# Side-chain chemistry at an antibody interface with Lactococcus terminase

This site on the Lactococcus terminase mixes hydrophobic and charged side chains across helices and an adjoining loop. A binder must cover the nonpolar surface while compensating any polar group that it removes from water.

Target sequence: MAKTKLELELSKLIDKNSASDVEIMRRYLSLVDTYKKLDKSIEKNGVMISVKNGKQNFLKSNPAVSEKVKVNAALIKLGEFFEKKRLEKSAEKGINLNELY

Starting antibody Fv: VH: DVQLQESGPSLVKPSQTLSLTCSVTGDTSSLNQWSWIRKFPGNRLEYMGYVQLPFITYYNPSLKSRISITRDTSKNQYYLDLNSVTTEDTATYYCANQYGEYWGQGTLVTVSA VL: DIVLTQSPATLSVTPGNSVSLSCRASQSVSKFLHWYQQKSHESPRLLIKFAKFLESGIPSRFSGSGSGTDFTLSINSVETEDFGMYFCQQLSGYPRTFGGGTKLEIK

Predicted starting complex, target first:
């Protein structure tokens, strides 16, 4: 099974002998997958969903919208670890990070 | 080669939504963050936010819930929506990568009745 | 937000002379500071990456120094094409922030 482009890129930034680094990457990738699933739910069902209460229909916010916001915040926080690694690597080498790839 | 180009209307009325597009060629990394930055009259620069694959977004708290940055993965395009604009949102809008190595040409958006 | 204070606001110089522009951060940004030049009707142009590394295609008369909170952009033997605005940007925290700029103008 081939790893994703994102996973391969992140694995180059971490110390593979560090359990902490590996766990941060694992959690980040898991949250990325969750984000994608929430996005698909919004795409399929919209940002407002119809909910029945007895004989009436009501519109309410799709719960995936608020969960996506929470997941995004967690991704930013975990992503700070990788961003700092990229900045430090680029600063040491003076290399355009788009070209390090 | 990375190239960026902003497009969208140059005039927006107050209370409407300002909508801009950034077209990117040459993007080769899943770790790139594509940022929106604006320059006000008087030469003040403001970092507005970014989008990163797989649609992770960051928004400057100064813009609160007025801002949305999205992506169309099939077109290599990134979008800025700024809601409820006022004349204070008049600025030149740029897209750029996260390290400032690549910038679009900028597009002046005037908010006026 | 991390505040970047650039000084002086305006710097007048005769071509051929050398100048230094200051950028001070309200808290340490380590080495994560970029310098940009922006001329009228142009996009910002990256000059210096990470306090001291010259961007490809930028003349060697430009150099950068500093770490932490105090940073300097130096231009040795200013040329007429160098006049314009100069901005620093920190990349240590979010939101990214810019200094207020230094206008370099002919004396």
């Amino acid at each position: 099974m081939a790893k994703t482009k994102l996973e391969l890129e992140l694995s180059k930034l971490i110390d593979k002998n560090s359990a902490s680094d590996v766990e941060i990457m694992r959690r980040y990738l898991s949250l990325v997958d969750t984000y994608k699933k929430l996005d698909k739910s919004i795409e399929k069902n919209g940002v407002m969903i119809s909910v029945k209460n007895g004989k009436q229909n009501f519109l309410k916010s799709n719960p995936a919208v608020s969960e996506k916001v929470k997941v995004n915040a967690a991704l930013i926080k975990l992503g700070e670890f990788f961003e700092k690694k990229r900045l430090e690597k680029s600063a040491e080498k003076g290399i355009n990070l788009n070209e390090l790839y | 080669d990375v190239q960026l180009q902003e497009s969208g209307p140059s005039l927006v009325k107050p209370s409407q939504t300002l909508s801009l597009t950034c077209s990117v060629t040459g993007d080769t990394s899943s770790l790139n963050q594509w940022s929106w930055i604006r320059k006000f009259p008087g030469n003040r620069l403001e970092y507005m936010g970014y989008v990163q694959l797989p649609f992770i977004t960051y928004y400057n708290p100064s813009l609160k819930s007025r801002i949305s940055i999205t992506r169309d993965t099939s077109k290599n395009q990134y979008y800025l929506d700024l809601n409820s604009v006022t004349t204070e949102d008049t600025a030149t809008y740029y897209c750029a990568n996260q390290y400032g190595e690549y910038w679009g040409q900028g597009t002046l958006v005037t908010v006026s009745a | 937000d991390i505040v970047l204070t650039q000084s002086p606001a305006t710097l007048s110089v005769t071509p051929g002379n050398s100048v230094s522009l200051s950028c001070r951060a309200s808290q340490s940004v380590s080495k994560f500071l970029h310098w940009y030049q922006q001329k009228s009707h142009e996009s910002p142009r990256l000059l210096i990456k990470f306090a001291k590394f010259l961007e490809s295609g930028i003349p060697s008369r430009f150099s950068g120094s500093g770490s932490g909170t105090d940073f300097t952009l130096s231009i040795n033997s200013v040329e007429t094409e160098d006049f314009g605005m100069y901005f620093c940007q920190q990349l240590s925290g979010y939101p990214r922030t810019f200094g207020g700029g230094t206008k370099l103008e002919i004396k």

HC and LC denote the binder's heavy and light chains, each numbered sequentially rather than by an antibody convention. All structures and outcomes were computed, and none was confirmed by experiment.

## The heavy-chain loops and neighboring light-chain surface

HC Y99D was predicted to stabilize the complex greatly. In CDR-H3, the tyrosine had hydrogen-bonded to target E83 and rested against L87 and L97. The aspartate instead formed a salt bridge with target R86, contacted N96 and hydrogen-bonded to the L97 backbone. A short acidic side chain probably suited the nearby arginine better than an aromatic ring did. This mutant became the best design so far.

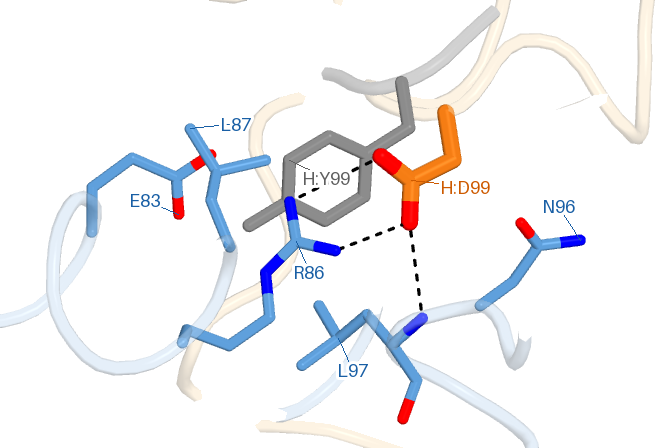
HC Y99D is shown with the old side chain in gray, the new one in orange, and target E83, R86, L87, N96 and L97 in blue. These views use one predicted model apiece and draw its polar contacts as dashes; the text follows the consensus of the predictions, so the two can differ.

Compared with the best design so far, the mutant carrying HC S29G, HC S30E and LC F53Y showed a large loss of predicted affinity. Both CDR-H1 serines had hydrogen-bonded to target E9, while the CDR-L2 phenylalanine had lain against target K93 and G94. The mutant could not be placed reliably, leaving its contacts unknown, and was discarded.

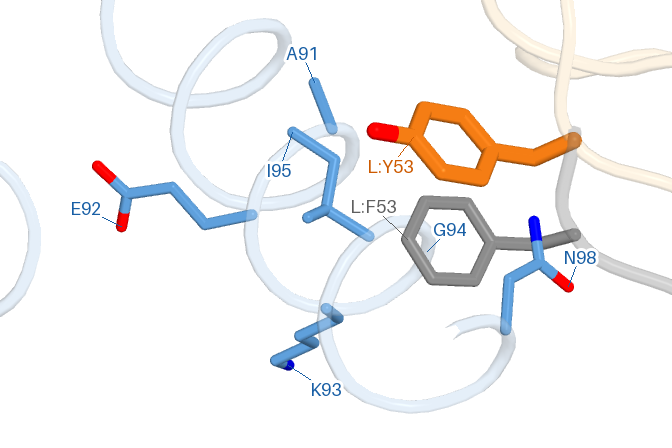
LC F53Y is shown near target A91, E92, K93 and G94.

On its own, HC S30E made the modelled binder stick much less tightly. Glutamate kept the backbone hydrogen bond to target E9 but lost the one made by the serine hydroxyl, and HC L31 and D99 lost contacts with target L97. Placing a carboxylate beside target E9 was probably repulsive, which could also account for the preceding result. Serine was retained.

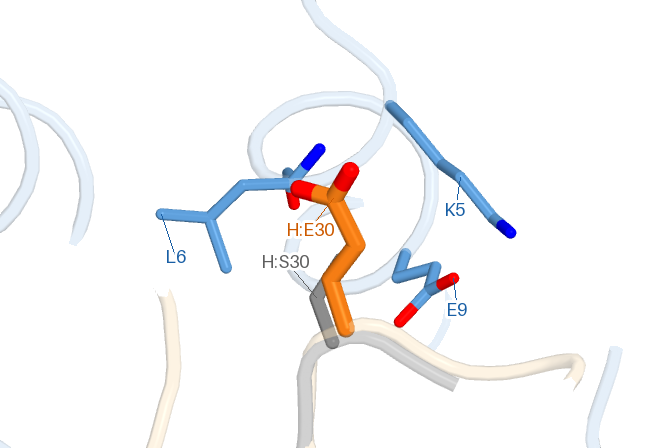
HC S30E is shown with target K5, L6 and E9.

For LC F32R, H34Q and K49R, the computed effect was strongly unfavorable for binding. LC F32 had covered target L87, E88 and A91, whereas LC H34 had no stable partner. Framework residue LC K49 had paired with target E99 and hydrogen-bonded to the G94 backbone. Losing the aromatic cover may have mattered, but no dependable pose emerged to show this. The edits were dropped.

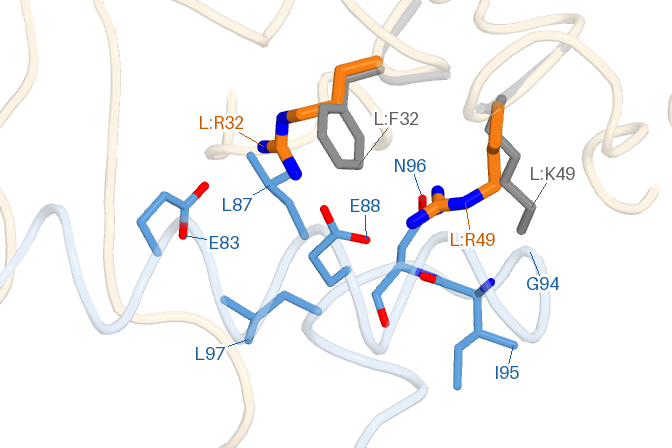
LC F32R and K49R are overlaid on the earlier pose near target L87, E88, G94 and N96.

Together, HC S30I, D99Y and E101D were predicted to destabilize the complex severely and were not kept. The restored tyrosine regained target E83 and L87 but gave up the R86 salt bridge. Isoleucine touched target L6 and E9 without replacing the serine's side-chain hydrogen bond. HC D101 preserved the contacts with target N96, making the other two edits the likelier causes.

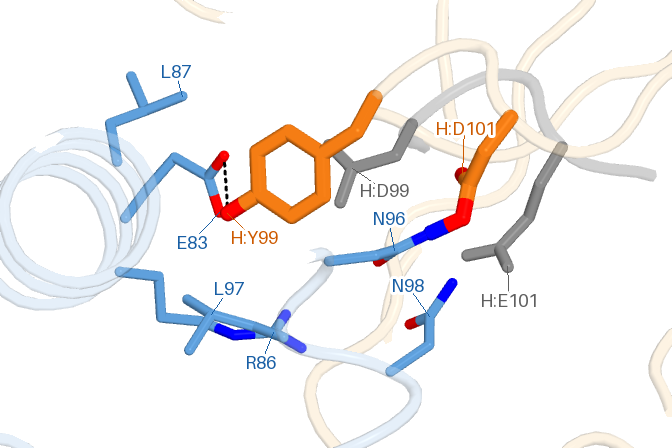
HC D99Y and E101D are shown with target E83, R86, L87 and N96.

Relative to the best design so far, the mutant with HC S29N, HC D99L and LC R96K lost much of its predicted affinity and was set aside. The original residues had engaged target E9, R86 and E83, respectively, the latter two through salt bridges. Leucine cannot form an ion pair, which offered one explanation, although the new arrangement was too uncertain to interpret.

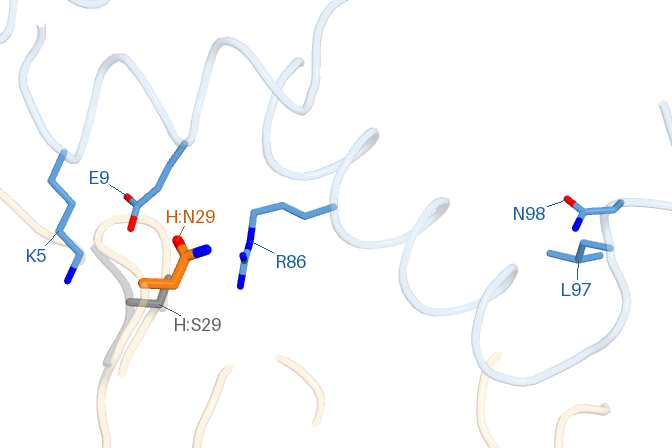
HC S29N is shown with target K5, E9, L97 and N98.

HC E101T with LC K49N and F50N made the binder stick less tightly in the prediction. Threonine lost hold of target N96, and LC N49 lacked the salt bridge to target E99. LC N50 traded aromatic packing along target S90, A91 and G94 for contact with A91 and a hydrogen bond to the L87 backbone. The binder shifted, and its new contacts apparently did not repay the losses. None of these edits was retained.

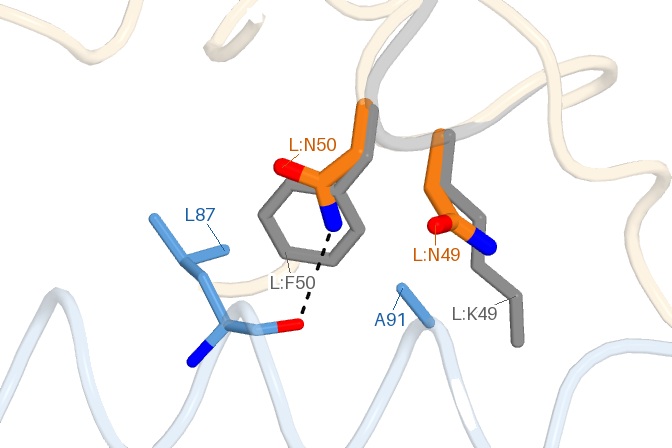
LC F50N and K49N are shown near target L87 and A91, with the old binder overlaid on the new pose.

The predicted effect of HC T28E, HC S30F and LC K31W was highly unfavorable, and the mutant was dropped. HC T28 had made a backbone hydrogen bond to target K5, and LC K31 had touched target A91. The edits added bulk and removed the serine hydroxyl facing target E9, but without a trustworthy pose the cause remained unresolved.

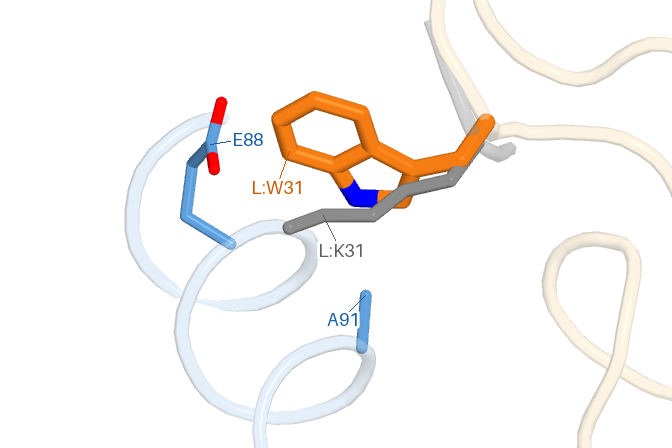
LC K31W is overlaid on the earlier pose beside target E88 and A91.

HC N32G greatly destabilized the modelled complex. Asparagine had hydrogen-bonded to target N98, which glycine only grazed. Nearby, HC S29 lost its bond to target E9, and both HC S29 and L31 lost their packing against target L97. The asparagine, which was retained, probably helped to position CDR-H1 as well as supplying its own bond.

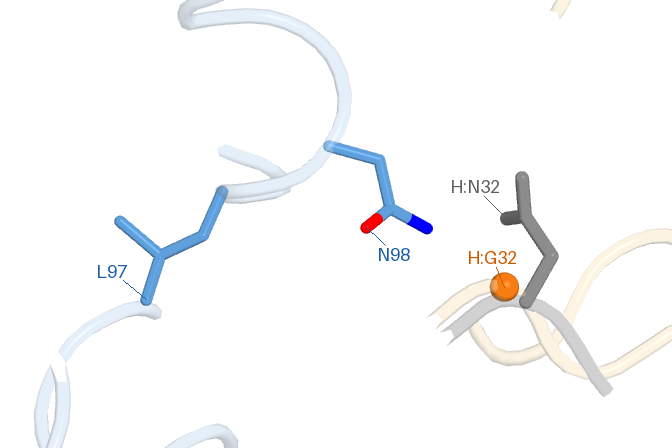
HC N32G is shown with target L97 and N98.

Against the best design so far, the mutant carrying HC S29D, L31N and N97K showed a steep fall in computed affinity. HC L31 had nestled among target E9, L10, L97 and Y101, while HC N97 had scarcely reached target N98. Making the leucine polar and placing aspartate near target E9 were both plausible penalties, but no reliable geometry was obtained. The edits were not carried forward.

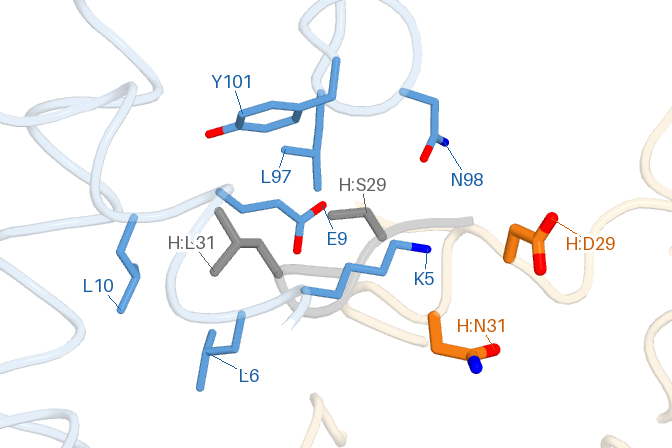
HC L31N and S29D are overlaid on the earlier pose near target E9, L10, L97 and Y101.

## CDR-H2 and the charged surfaces facing both chains

HC F55M with LC K49E and L91N was expected to make the binder stick far less tightly. HC F55 had rested on target Y35, and LC L91 had only brushed target L87. Reversing the charge at LC 49 may have turned attraction to target E99 into repulsion, although the mutant's placement was uncertain. It was discarded.

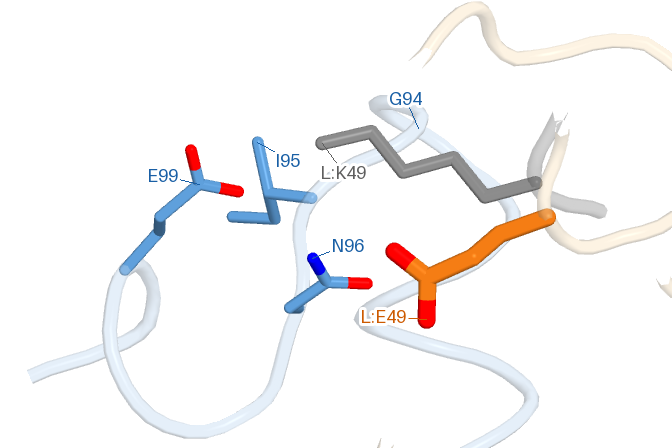
LC K49E is overlaid on the earlier pose near target G94, I95, N96 and E99.

For HC Q33R with LC F53Y and Y94M, the computed effect was favorable for binding. The glutamine had lacked a steady partner, whereas arginine formed a salt bridge with target E80, hydrogen-bonded to the G79 backbone and lay against E83. LC Y53 still contacted target G94, and LC 94 remained peripheral. Charge complementarity was a plausible source of the gain, though the arginine was not tested alone. This mutant became the best design so far.

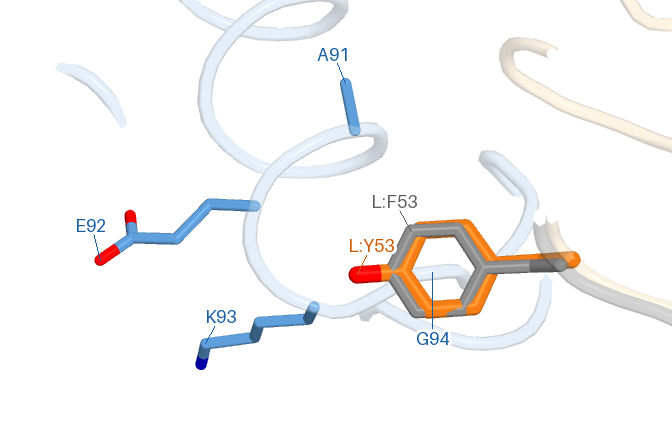
LC F53Y is shown with target A91, E92, K93 and G94.

HC P54G, LC Y53F and LC S92E were together predicted to stabilize the complex. In CDR-L3, glutamate formed a salt bridge with target K84 where serine had made no lasting contact. Glycine gave up the proline's packing on target V32 and K36, but HC Y50, L53 and F55 gained contacts with target I76, L6 and V32, respectively. LC 53 stayed against target G94. The new ion pair, a more adaptable CDR-H2 or both may have helped, and all three edits were carried forward.

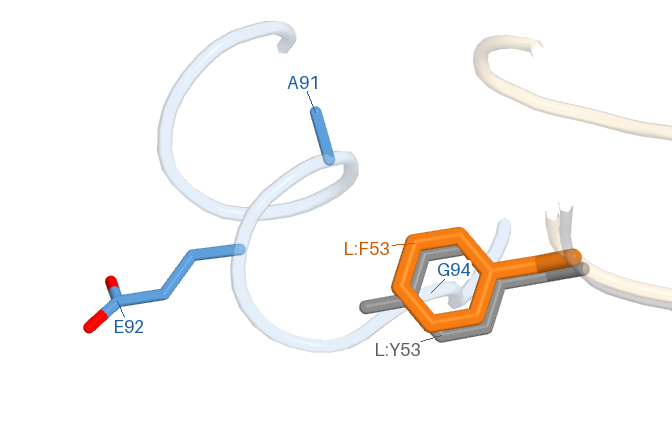
LC Y53F is shown with target A91, E92 and G94.

Compared with the best design so far, the mutant bearing HC S30P, Q98V and E101I showed a large loss of predicted affinity. Proline touched target K5, L6 and E9 but, lacking both a hydroxyl and a backbone NH, made no hydrogen bond to E9. Isoleucine kept contact with target N96 while losing the glutamate's hydrogen bonds to N98. HC 98 was marginal either way. Lost polar bonding was the likely cost, and the edits were dropped.

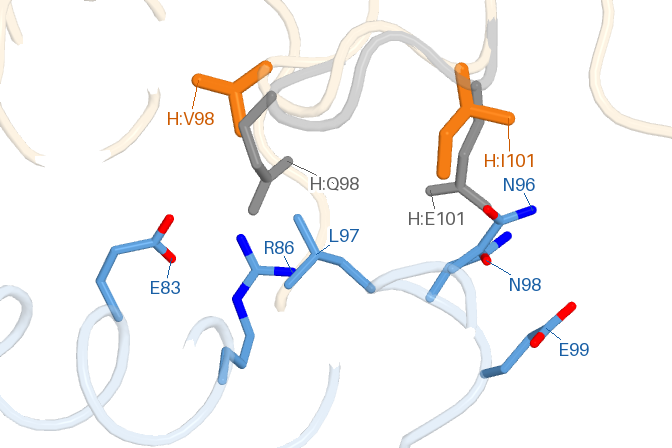
HC E101I and Q98V are shown with target R86, N96, L97 and N98.

HC I56V left the modelled binder sticking about as tightly as before. Both side chains packed against target L75 and I76, suggesting that the extra carbon of isoleucine contributed little. The best design so far was unchanged.

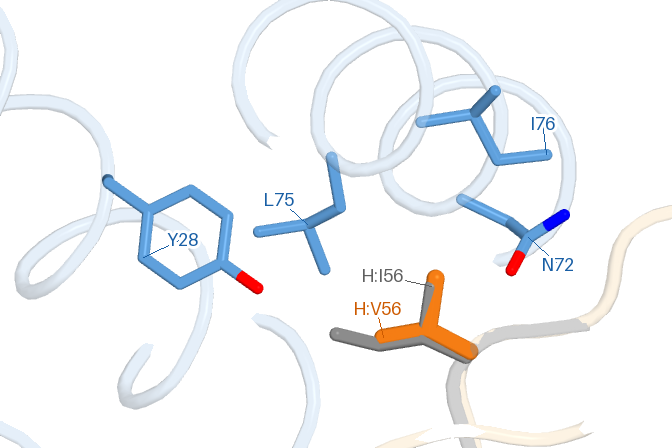
HC I56V is shown with target Y28, N72, L75 and I76.

## The interface as a whole

The best design overall carried HC Q33R, P54G and Y99D with LC S92E and Y94M. It was predicted to bind far better than the starting design, with a confidently modelled interface.

Final sequence: VH: DVQLQESGPSLVKPSQTLSLTCSVTGDTSSLNRWSWIRKFPGNRLEYMGYVQLGFITYYNPSLKSRISITRDTSKNQYYLDLNSVTTEDTATYYCANQDGEYWGQGTLVTVSA VL: DIVLTQSPATLSVTPGNSVSLSCRASQSVSKFLHWYQQKSHESPRLLIKFAKFLESGIPSRFSGSGSGTDFTLSINSVETEDFGMYFCQQLEGMPRTFGGGTKLEIK

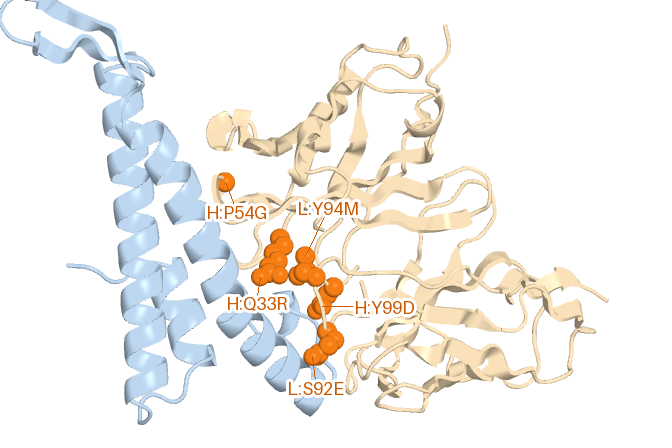
The whole final complex is shown with the target in pale blue, the binder in pale orange and side chains that differ from the start as orange spheres.

The predictions favored matched charges, most clearly HC D99 opposite target R86. The preferred design also paired HC R33 with target E80, LC E92 with target K84, LC R96 with target E83 and LC K49 with target E99, although these positions were only edited in combinations. Hydrogen-bonding side chains were favored at HC S30, facing target E9, and at HC N32 and probably E101, facing target N98.

Nonpolar cover came from HC L31 on target L10 and L97, LC F32 and F50 on target L87 and A91, and HC F55 on target V32 and Y35. Either isoleucine or valine served at HC 56, and both phenylalanine and tyrosine appeared tolerable at LC 53. The predictions argued against an acid at HC 30 or glycine at HC 32 and, less directly, against breaking the salt bridges or making the hydrophobic contact residues polar.